The target is a bacterial transcriptional regulator of the MarR family, a group of DNA-binding proteins. The site lies mainly on a helical stretch of its surface and the adjoining loops and strands, where charged and polar side chains sit among a few nonpolar ones.

Target sequence: MSPSEPKPLPTRHEGPSESPGFLLWRISNSWQREQRAALQPLGLTHTQFVMLAVATWFGAQEPLTQARLSQLTGSDPMTTSQVVRTLLANGLFVREIHPTDTRAKIISVSEAGRDIAQKAIVVVEEVDRRFFAALGEQQSSLVGLFQTLLEKRHHTD

Starting design, a 65-residue minibinder: SLLDELIRFFDGLSREEKLEAYKAFAYWWVYGSPGEPSPEALAFMDYLQDWEEDYLEEVAEEAAQ

Computed backbone of the complex, before any changes:
């Protein structure tokens, strides 16, 4: 759209392709579509995979509660609750009483959950490799920019 | 402690009020939190979600009757 034409919206951008928010939305949708397709033969949604992978990784370092899992994945608590219930019902998660705080329960990955997560990470990382391949040497710069954005999300006034 | 006070307040609510309090706290967690949740907020969310398990079982049993 040329600069002399009236814009249909009161935007500061010349068009949608210059909006970082719109680009992020489009990139995320494309990436999730490819990840869902790669995970579908394993019978996993992408969110189920993320919960399994994060629980496997961080569960080796500390006992995890469901709220901690929500924090680590960035998923909202109600979505996390729904996905954890599904993974428990499918035998991929196990729930136990927290060893030092009997009001809390820990979530861990079962043997079956670990087996599926190990298969899933292979296909997920191959999707990532292909999806970000166009960036070449800029991939590390993008990771840094994402980390900066995530760090600022935790800082408010 | 703050956690104990939150639990006492929550335990005194009706079932309907508890569901609304849980939804409000989950909304705050996503949109209102000033940063990473405190240990008390994490523990309270875990308590609420433990309550949610019982609530969902109750609703399922009522629907099956």
């Amino acid at each position: 759209m040329s600069p002399s034409e009236p814009k249909p919206l009161p935007t500061r951008h010349e068009g949608p392709s210059e909006s970082p928010g719109f680009l992020l939305w489009r990139i995320s949708n494309s990436w999730q579509r490819e990840q869902r397709a790669a995970l579908q033969p394993l019978g996993l949604t992408h969110t189920q995979f993320v919960m399994l992978a994060v629980a496997t990784w961080f569960g080796a370092q500390e006992p995890l509660t469901q709220a901690r899992l929500s924090q680590l994945t960035g998923s909202d608590p109600m979505t996390t609750s729904q996905v954890v219930r599904t993974l428990l019902a499918n035998g991929l998660f196990v729930r136990e009483i927290h060893p030092t705080d009997t009001r809390a329960k820990i979530i861990s990955v079962s043997e079956a959950g670990r087996d599926i997560a190990q298969k899933a990470i292979v296909v997920v990382e191959e999707v990532d490799r292909r999806f970000f391949a166009a960036l070449g040497e800029q991939q590390s710069s993008l990771v840094g920019l994402f980390q900066t954005l995530l760090e600022k999300r935790h800082h408010t006034d | 402690s703050l956690l104990d006070e939150l639990i006492r307040f929550f335990d005194g609510l009706s079932r309907e009020e508890k569901l609304e309090a849980y939804k409000a706290f989950a909304y705050w967690w996503v949109y209102g939190s000033p940063g990473e949740p405190s240990p008390e907020a994490l523990a309270f969310m875990d308590y609420l979600q433990d309550w949610e398990e019982d609530y969902l079982e109750e609703v399922a049993e009522e629907a099956a009757q």

The binder meets the target mostly through its second and third helices. Every structure and every effect on binding described here comes from computer prediction, with nothing measured. Each trial mutates the incumbent, the best design up to that point.

## Trial 1: Ala26→Phe and Trp29→Phe

In the binder's second helix, Ala26 rests against the target's Pro77 and Met78, and Trp29 against Pro77. Changing both to phenylalanine is predicted to weaken binding greatly, and the starting design stays. The variant cannot be placed reliably on the target. A ring may not fit where alanine sat, but the effect of shrinking Trp29 cannot be separated out.

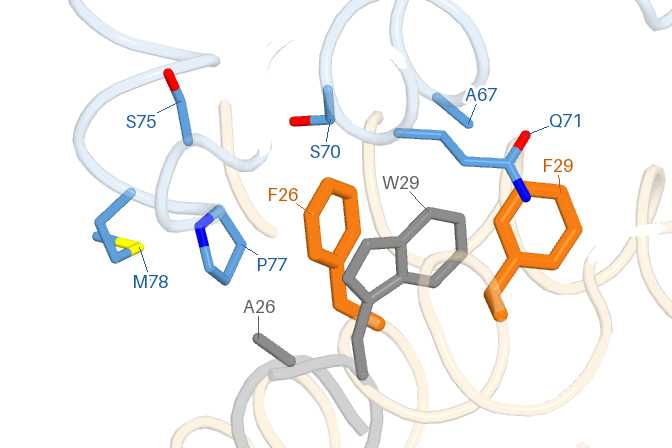
Ala26→Phe and Trp29→Phe near the target's Pro77 and Met78, with old side chains in gray, new ones in orange and target residues in blue. Only one of the repeated predictions is pictured each time, with dashes for its possible hydrogen bonds; only those that persist from model to model count as bonds in the text.

## Trial 2: Gln49→Leu

Gln49, in the binder's third helix, hydrogen-bonds to the target's Gln66 and the backbone of Pro77. Leucine is predicted to strengthen binding, and this variant becomes the incumbent. Leu49 lies against the target's Gln66, Ala67 and Pro77, while binder Trp29 gains contact with Ala67 and a hydrogen bond to Ser70. Covering this partly nonpolar patch is probably worth more than glutamine's hydrogen bonds.

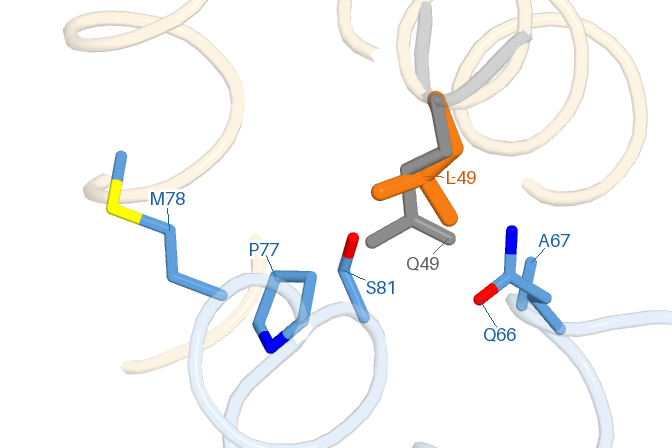
Gln49→Leu among the target's Gln66, Ala67 and Pro77.

## Trial 3: Asp46→Ile

Asp46, also in the third helix, hydrogen-bonds to the target's Thr65 and to the backbone of Gln66 and Ala67. Isoleucine is predicted to diminish binding drastically and is discarded. No dependable complex emerges. A carboxylate suits the exposed backbone NH groups at the start of a helix, and a hydrocarbon side chain would likely leave them without a partner.

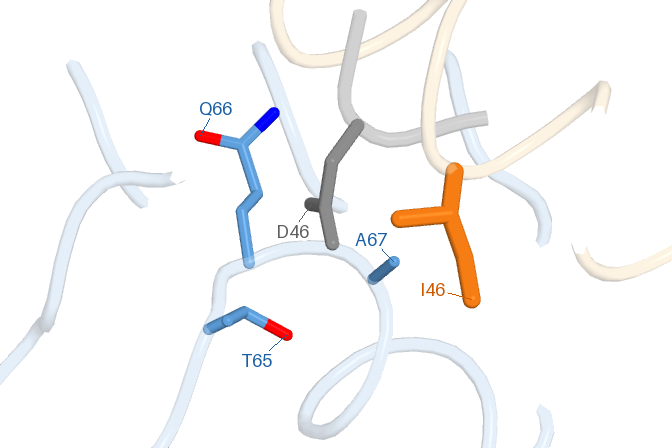
Asp46→Ile beside the target's Thr65, Gln66 and Ala67.

## Trial 4: Val30→His and Glu53→Trp

The binder's Val30, in the second helix, touches the target's Asp76, and Glu53, in the third, forms a salt bridge with Arg95. Together the mutations are predicted to boost binding, and both are carried forward.

His30 keeps the Asp76 contact. Trp53 spreads across the target's Arg85, Leu88 and Arg95, and binder Asp50 takes over the bridge to Arg95. An indole suits both leucine and the long stems and flat tips of arginines, which may explain the gain, although the histidine could contribute too.

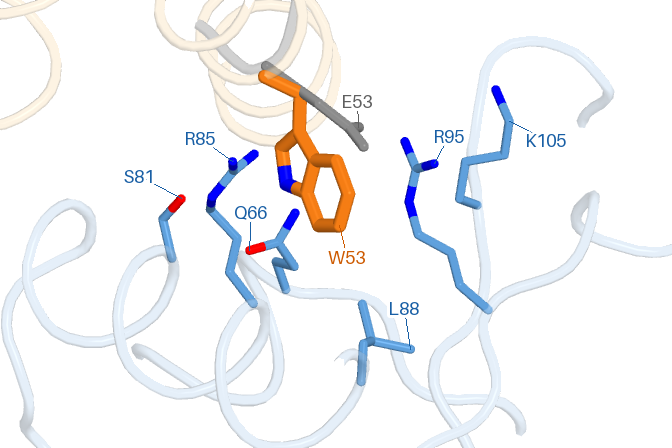
Glu53→Trp near the target's Arg85, Leu88 and Arg95.

## Trial 5: Leu49→Asp and Trp53→Phe

Binder Leu49 covers the target's Gln66, Ala67 and Pro77, and Trp53 covers Arg85, Leu88 and Arg95. This pair is predicted to weaken binding, so the incumbent stands. Phe53 keeps the same neighbors, but Asp49 reaches only Gln66, and binder Asp46 loses part of its hold. A charge on a partly nonpolar patch is a plausible cause, though the smaller ring may also matter.

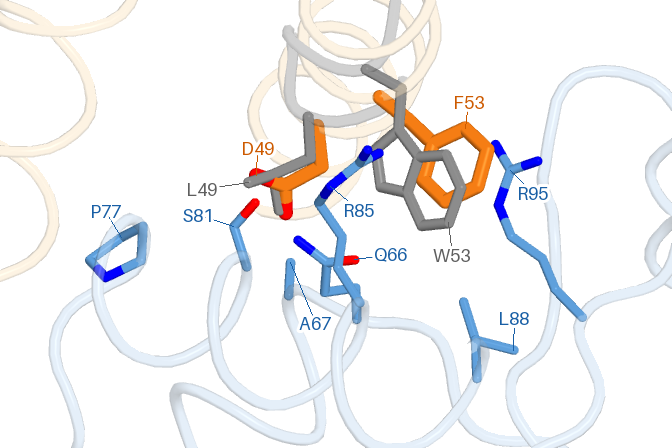
Leu49→Asp and Trp53→Phe with the target's Gln66, Ala67, Pro77, Arg85, Leu88 and Arg95.

## Trial 6: Glu52→Thr

From the binder's third helix, Glu52 hydrogen-bonds to the target's Ser81. Threonine is predicted to diminish binding and is not kept. It only grazes Ser81 and Arg85, and binder Leu56 slips off Arg85. Although polar, threonine seems too short to make the hydrogen bond.

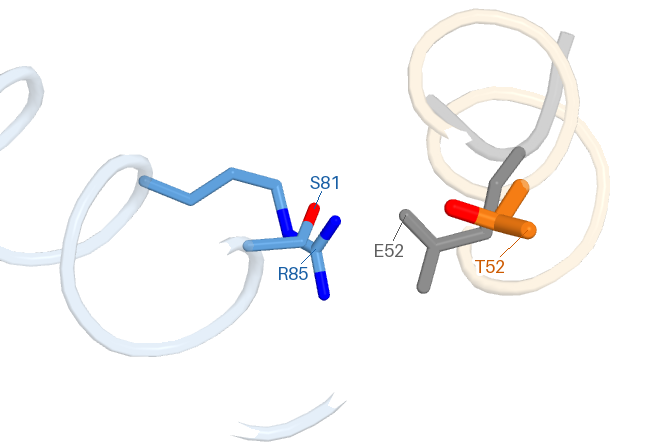
Glu52→Thr opposite the target's Ser81 and Arg85.

## Trial 7: Glu52→Phe

The same binder glutamate, bonded to the target's Ser81, now becomes phenylalanine. The change is predicted to weaken binding severely, and Glu52 stays. The ring reaches Ser81 but cannot replace the hydrogen bond. Taken with threonine, this suggests that the position needs both reach and a polar tip, perhaps ideally an acidic one given the target's nearby Arg85.

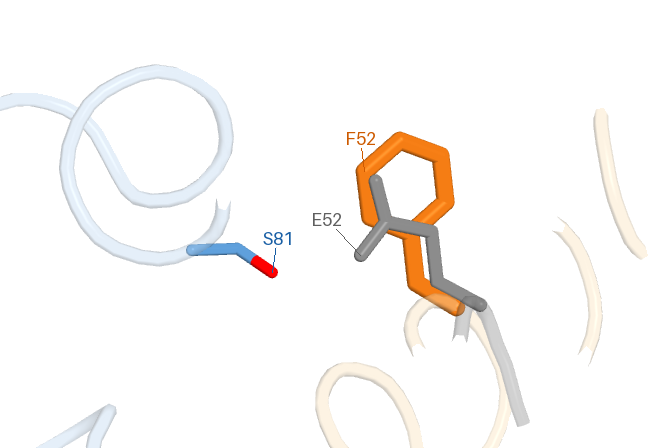
Glu52→Phe against the target's Ser81.

## Trial 8: Glu36→Tyr and Leu49→Met

Glu36, in a binder loop, hydrogen-bonds to the target's Gln71, while Leu49 sits on Gln66, Ala67 and Pro77. The combination is predicted to diminish binding and is set aside. Met49 keeps leucine's contacts and adds the target's Thr80. Tyr36 meets the target's His154 instead of Gln71, which binder Pro37 also leaves. The loosened loop may be responsible, but methionine's share is unknown.

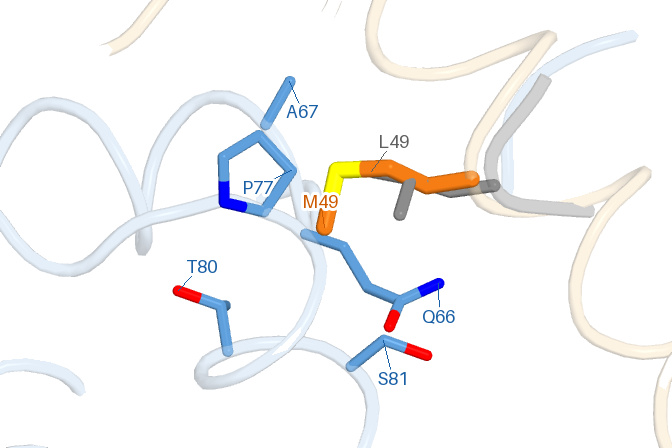
Leu49→Met amid the target's Gln66, Ala67, Pro77 and Thr80.

## Trial 9: Tyr22→Glu and Asp50→Met

Tyr22, in the binder's second helix, leans on the target's Met78, and Asp50, in the third, pairs with Arg95. These mutations are predicted to weaken binding substantially, leaving the incumbent in place. Glu22 still touches Met78, but a charge is a poor partner for methionine. Met50 touches the target's Lys105 and gives up the Arg95 bridge, and the bridge from binder Asp4 to target Arg103 also disappears. Either mutation could account for the decline.

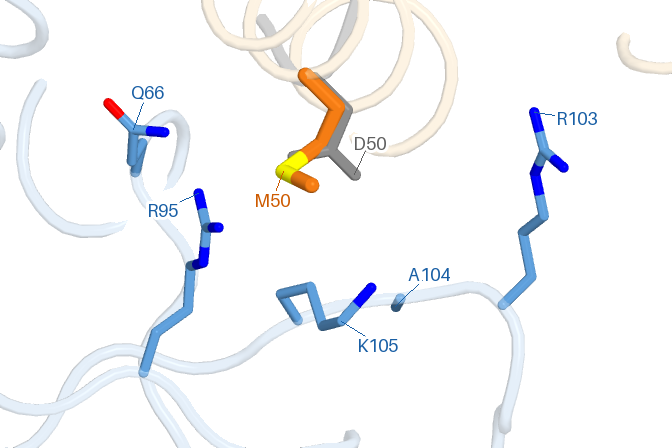
Asp50→Met near the target's Arg95, Arg103 and Lys105.

## Trial 10: His30→Asp and Glu57→Met

Binder His30 lies against the target's Asp76, whereas Glu57, in the third helix, merely brushes Arg85. The double mutation is predicted to diminish binding and is dropped. Asp30 remains next to Asp76, and Met57 finds no lasting partner. Repulsion between the two aspartates is a likely factor, though removing an acid near Arg85 may add to it.

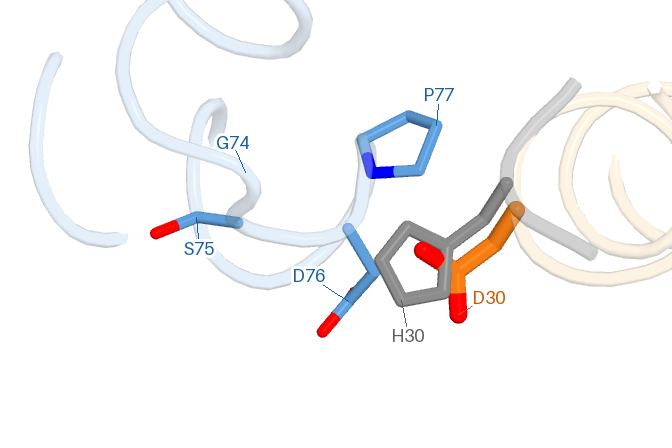
His30→Asp beside the target's Ser75, Asp76 and Pro77.

## Trial 11: Asp4→Gly and Ala26→Leu

Asp4, in the binder's first helix, bridges to the target's Arg103, and Ala26 touches Pro77. Replacing both is predicted to weaken binding greatly, so neither change survives. Gly4 loses the bridge and may destabilize its helix. Leu26 still meets Pro77, but binder Tyr22 leaves the target's Met78, and Trp29 and Leu49 leave Ala67. Extra bulk at position 26 may pry the surfaces apart, which would also fit trial 1.

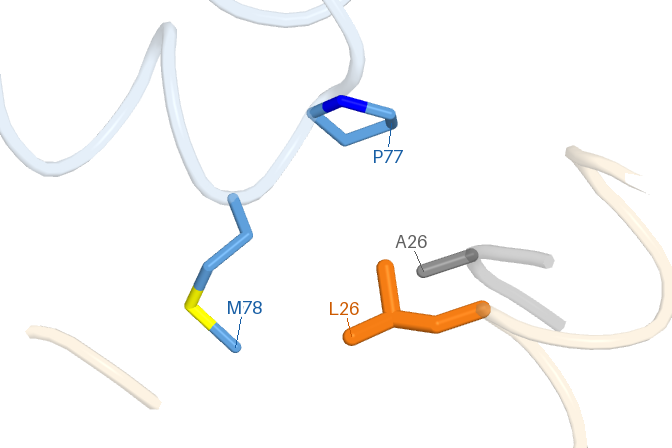
Ala26→Leu next to the target's Pro77 and Met78.

## Trial 12: Tyr22→Gly and His30→Asn

Binder Tyr22 and His30 contact the target's Met78 and Asp76, respectively. Mutating them together is predicted to diminish binding sharply, and the incumbent holds. Asn30 stays on Asp76, but Gly22 has no side chain to offer Met78, and the binder's Ala26, Trp29 and Pro37 each lose a contact. Swapping a ring for a flexible glycine may unsettle the second helix, though asparagine could share the blame.

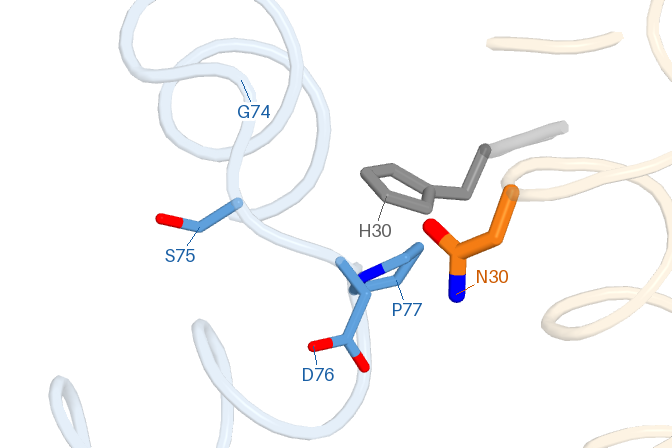
His30→Asn near the target's Ser75, Asp76 and Pro77.

## Trial 13: His30→Tyr and Trp53→Glu

Binder His30 touches the target's Asp76, and Trp53, which here reverts to its starting residue, spans Arg85, Leu88 and Arg95. The variant is predicted to weaken binding and is not adopted. Tyr30 adds contact with the target's Ser75. Glu53 regains its Arg95 bridge, but binder Asp50 loses its own, and the cover over Arg85 and Leu88 is gone. This fits a preference for tryptophan at 53, without isolating it.

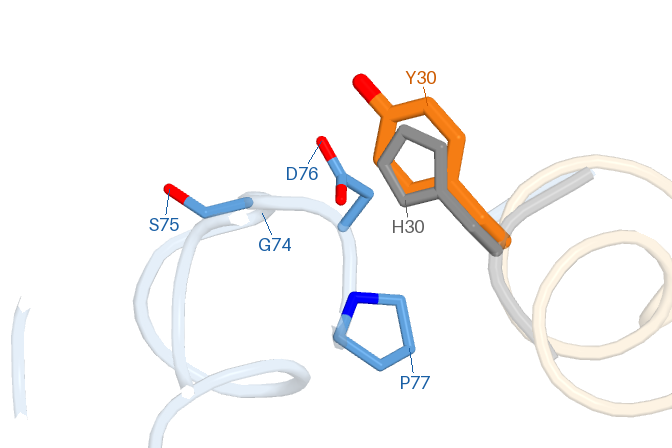
His30→Tyr alongside the target's Ser75 and Asp76.

## Trial 14: Leu49→Tyr

Binder Leu49, lying on the target's Gln66, Ala67 and Pro77, is exchanged for tyrosine. Predicted binding is essentially unchanged, and leucine stays. Tyr49 keeps those contacts, reaches the target's Ser81 and hydrogen-bonds to the Pro77 backbone. The position apparently has room for a ring, but the contacts do not explain why the additions bring no gain.

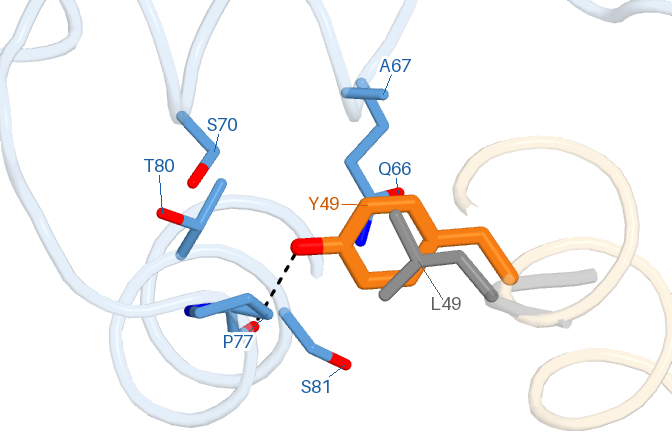
Leu49→Tyr among the target's Gln66, Ala67, Pro77 and Ser81.

## Trial 15: Met45→His and Trp53→Leu

In the binder's third helix, Met45 nestles against the target's Ala67 and Pro77, and Trp53 against Arg85, Leu88 and Arg95. The two mutations are predicted to diminish binding drastically and are rejected. With no trustworthy model of the complex, new contacts cannot be assigned. Histidine may be too polar for methionine's place, leucine too small for tryptophan's, or both.

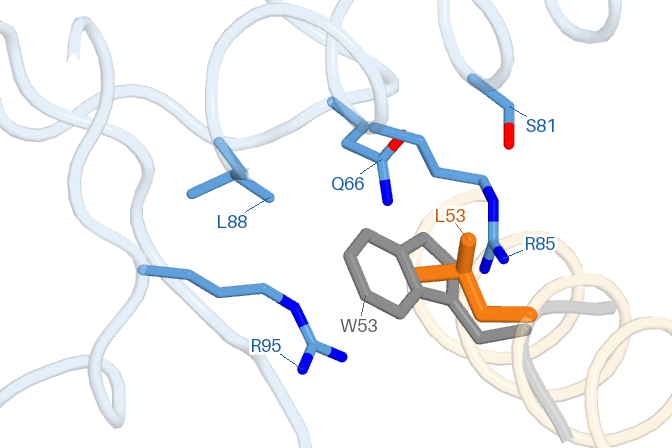
Trp53→Leu, with the variant laid onto the earlier design's pose, near the target's Arg85, Leu88 and Arg95.

## Trial 16: Glu36→Gln and Leu42→Glu

The binder's Glu36 hydrogen-bonds to the target's Gln71, and Leu42, in the third helix, touches Ala67. This pairing is predicted to weaken binding severely, so the incumbent remains. Gln36 scarcely reaches Gln71. Glu42 hydrogen-bonds to the target's Thr65 and touches Arg68, while binder Asp46 loses its bonds to Thr65 and the Ala67 backbone. The new acid may compete with Asp46, although the loop mutation could also contribute.

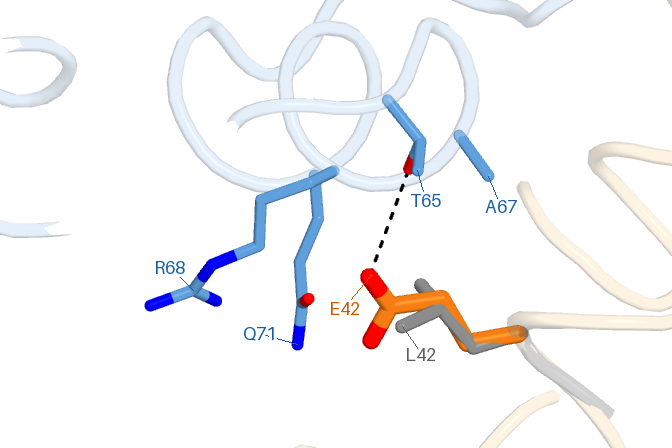
Leu42→Glu near the target's Thr65, Ala67 and Arg68.

## Trial 17: Tyr22→Phe and Leu42→Tyr

Binder Tyr22 rests on the target's Met78, and Leu42 on Ala67. Jointly, the mutations are predicted to strengthen binding, making this variant the incumbent. Phe22 preserves the Met78 contact. Tyr42 extends over the target's Ala67, Arg68 and Gln71 and hydrogen-bonds to Arg68, while binder Asp50 gains a bridge to Lys105. A ring with a polar tip seems well matched to this mixed surface, though neither mutation is tested alone.

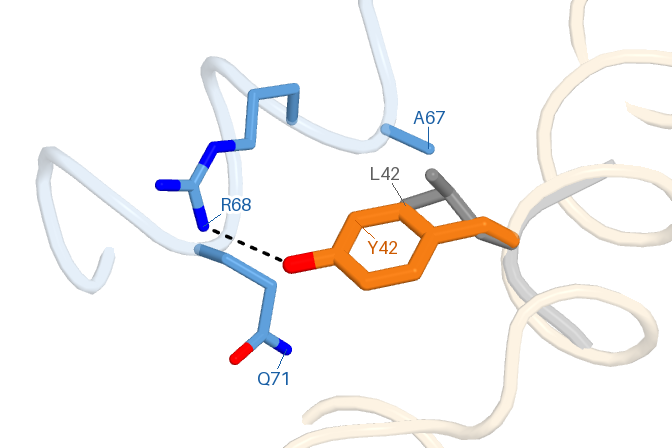
Leu42→Tyr against the target's Ala67, Arg68 and Gln71.

## Trial 18: Trp29→Tyr

Binder Trp29 contacts the target's Ala67, Gln71 and Pro77 and hydrogen-bonds to Ser70. Tyrosine is predicted to diminish binding, so tryptophan is retained. Tyr29 keeps Ala67 and Pro77 and bonds to the Ala67 backbone, but loses Ser70 and Gln71. The larger indole probably fills the space better while placing its NH near the serine.

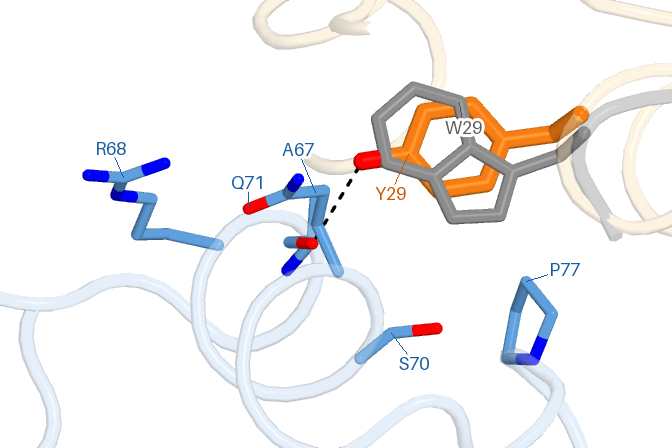
Trp29→Tyr among the target's Ala67, Ser70, Gln71 and Pro77.

## What the target wants

The best design comes from trial 17 and carries Tyr22→Phe, Val30→His, Leu42→Tyr, Gln49→Leu and Glu53→Trp. It is predicted to bind far more strongly than the starting design, with a confidently modelled interface.

Final sequence: SLLDELIRFFDGLSREEKLEAFKAFAYWWHYGSPGEPSPEAYAFMDYLLDWEWDYLEEVAEEAAQ

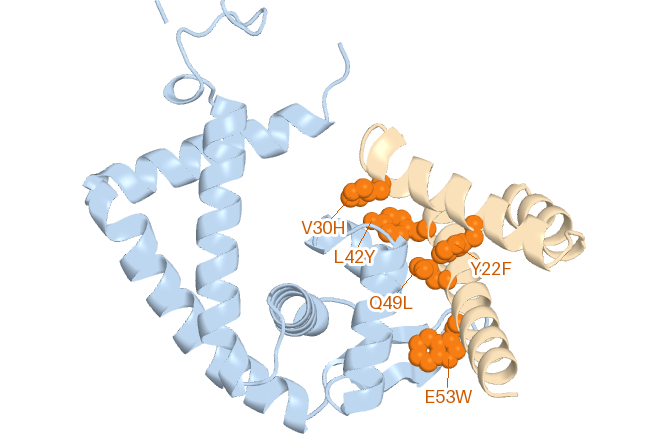
The final complex, with the target in pale blue, the binder in pale orange and side chains that differ from the start as orange spheres.

The predictions favor a largely nonpolar cover over the target's Ala67 and Pro77, supplied by binder Trp29, Met45 and Leu49, with tyrosine an equal alternative at 49. They also favor specific acids: binder Asp46 at the target's Thr65 and the backbone that follows, and Glu52 reaching Ser81. Single mutations support the choices at 29, 46, 49 and 52 directly.

Paired mutations give less certain support to aromatic rings at the edges: binder Phe22 on the target's Met78, Tyr42 along Arg68 and Gln71, and Trp53 across Arg85, Leu88 and Arg95. They also point to a small residue at binder position 26 and histidine at 30. In the final model, binder Asp4, Glu36 and Asp50 pair with the target's Arg103, Arg68 and Arg95 with Lys105, respectively.

The predictions argue against replacing the acids at binder positions 46 and 52 with hydrophobic residues, or shrinking Trp29. More tentatively, they discourage bulk at 26, glycine at 4 or 22, and new acids at 22, 30, 42 or 49, despite the many basic residues at this site.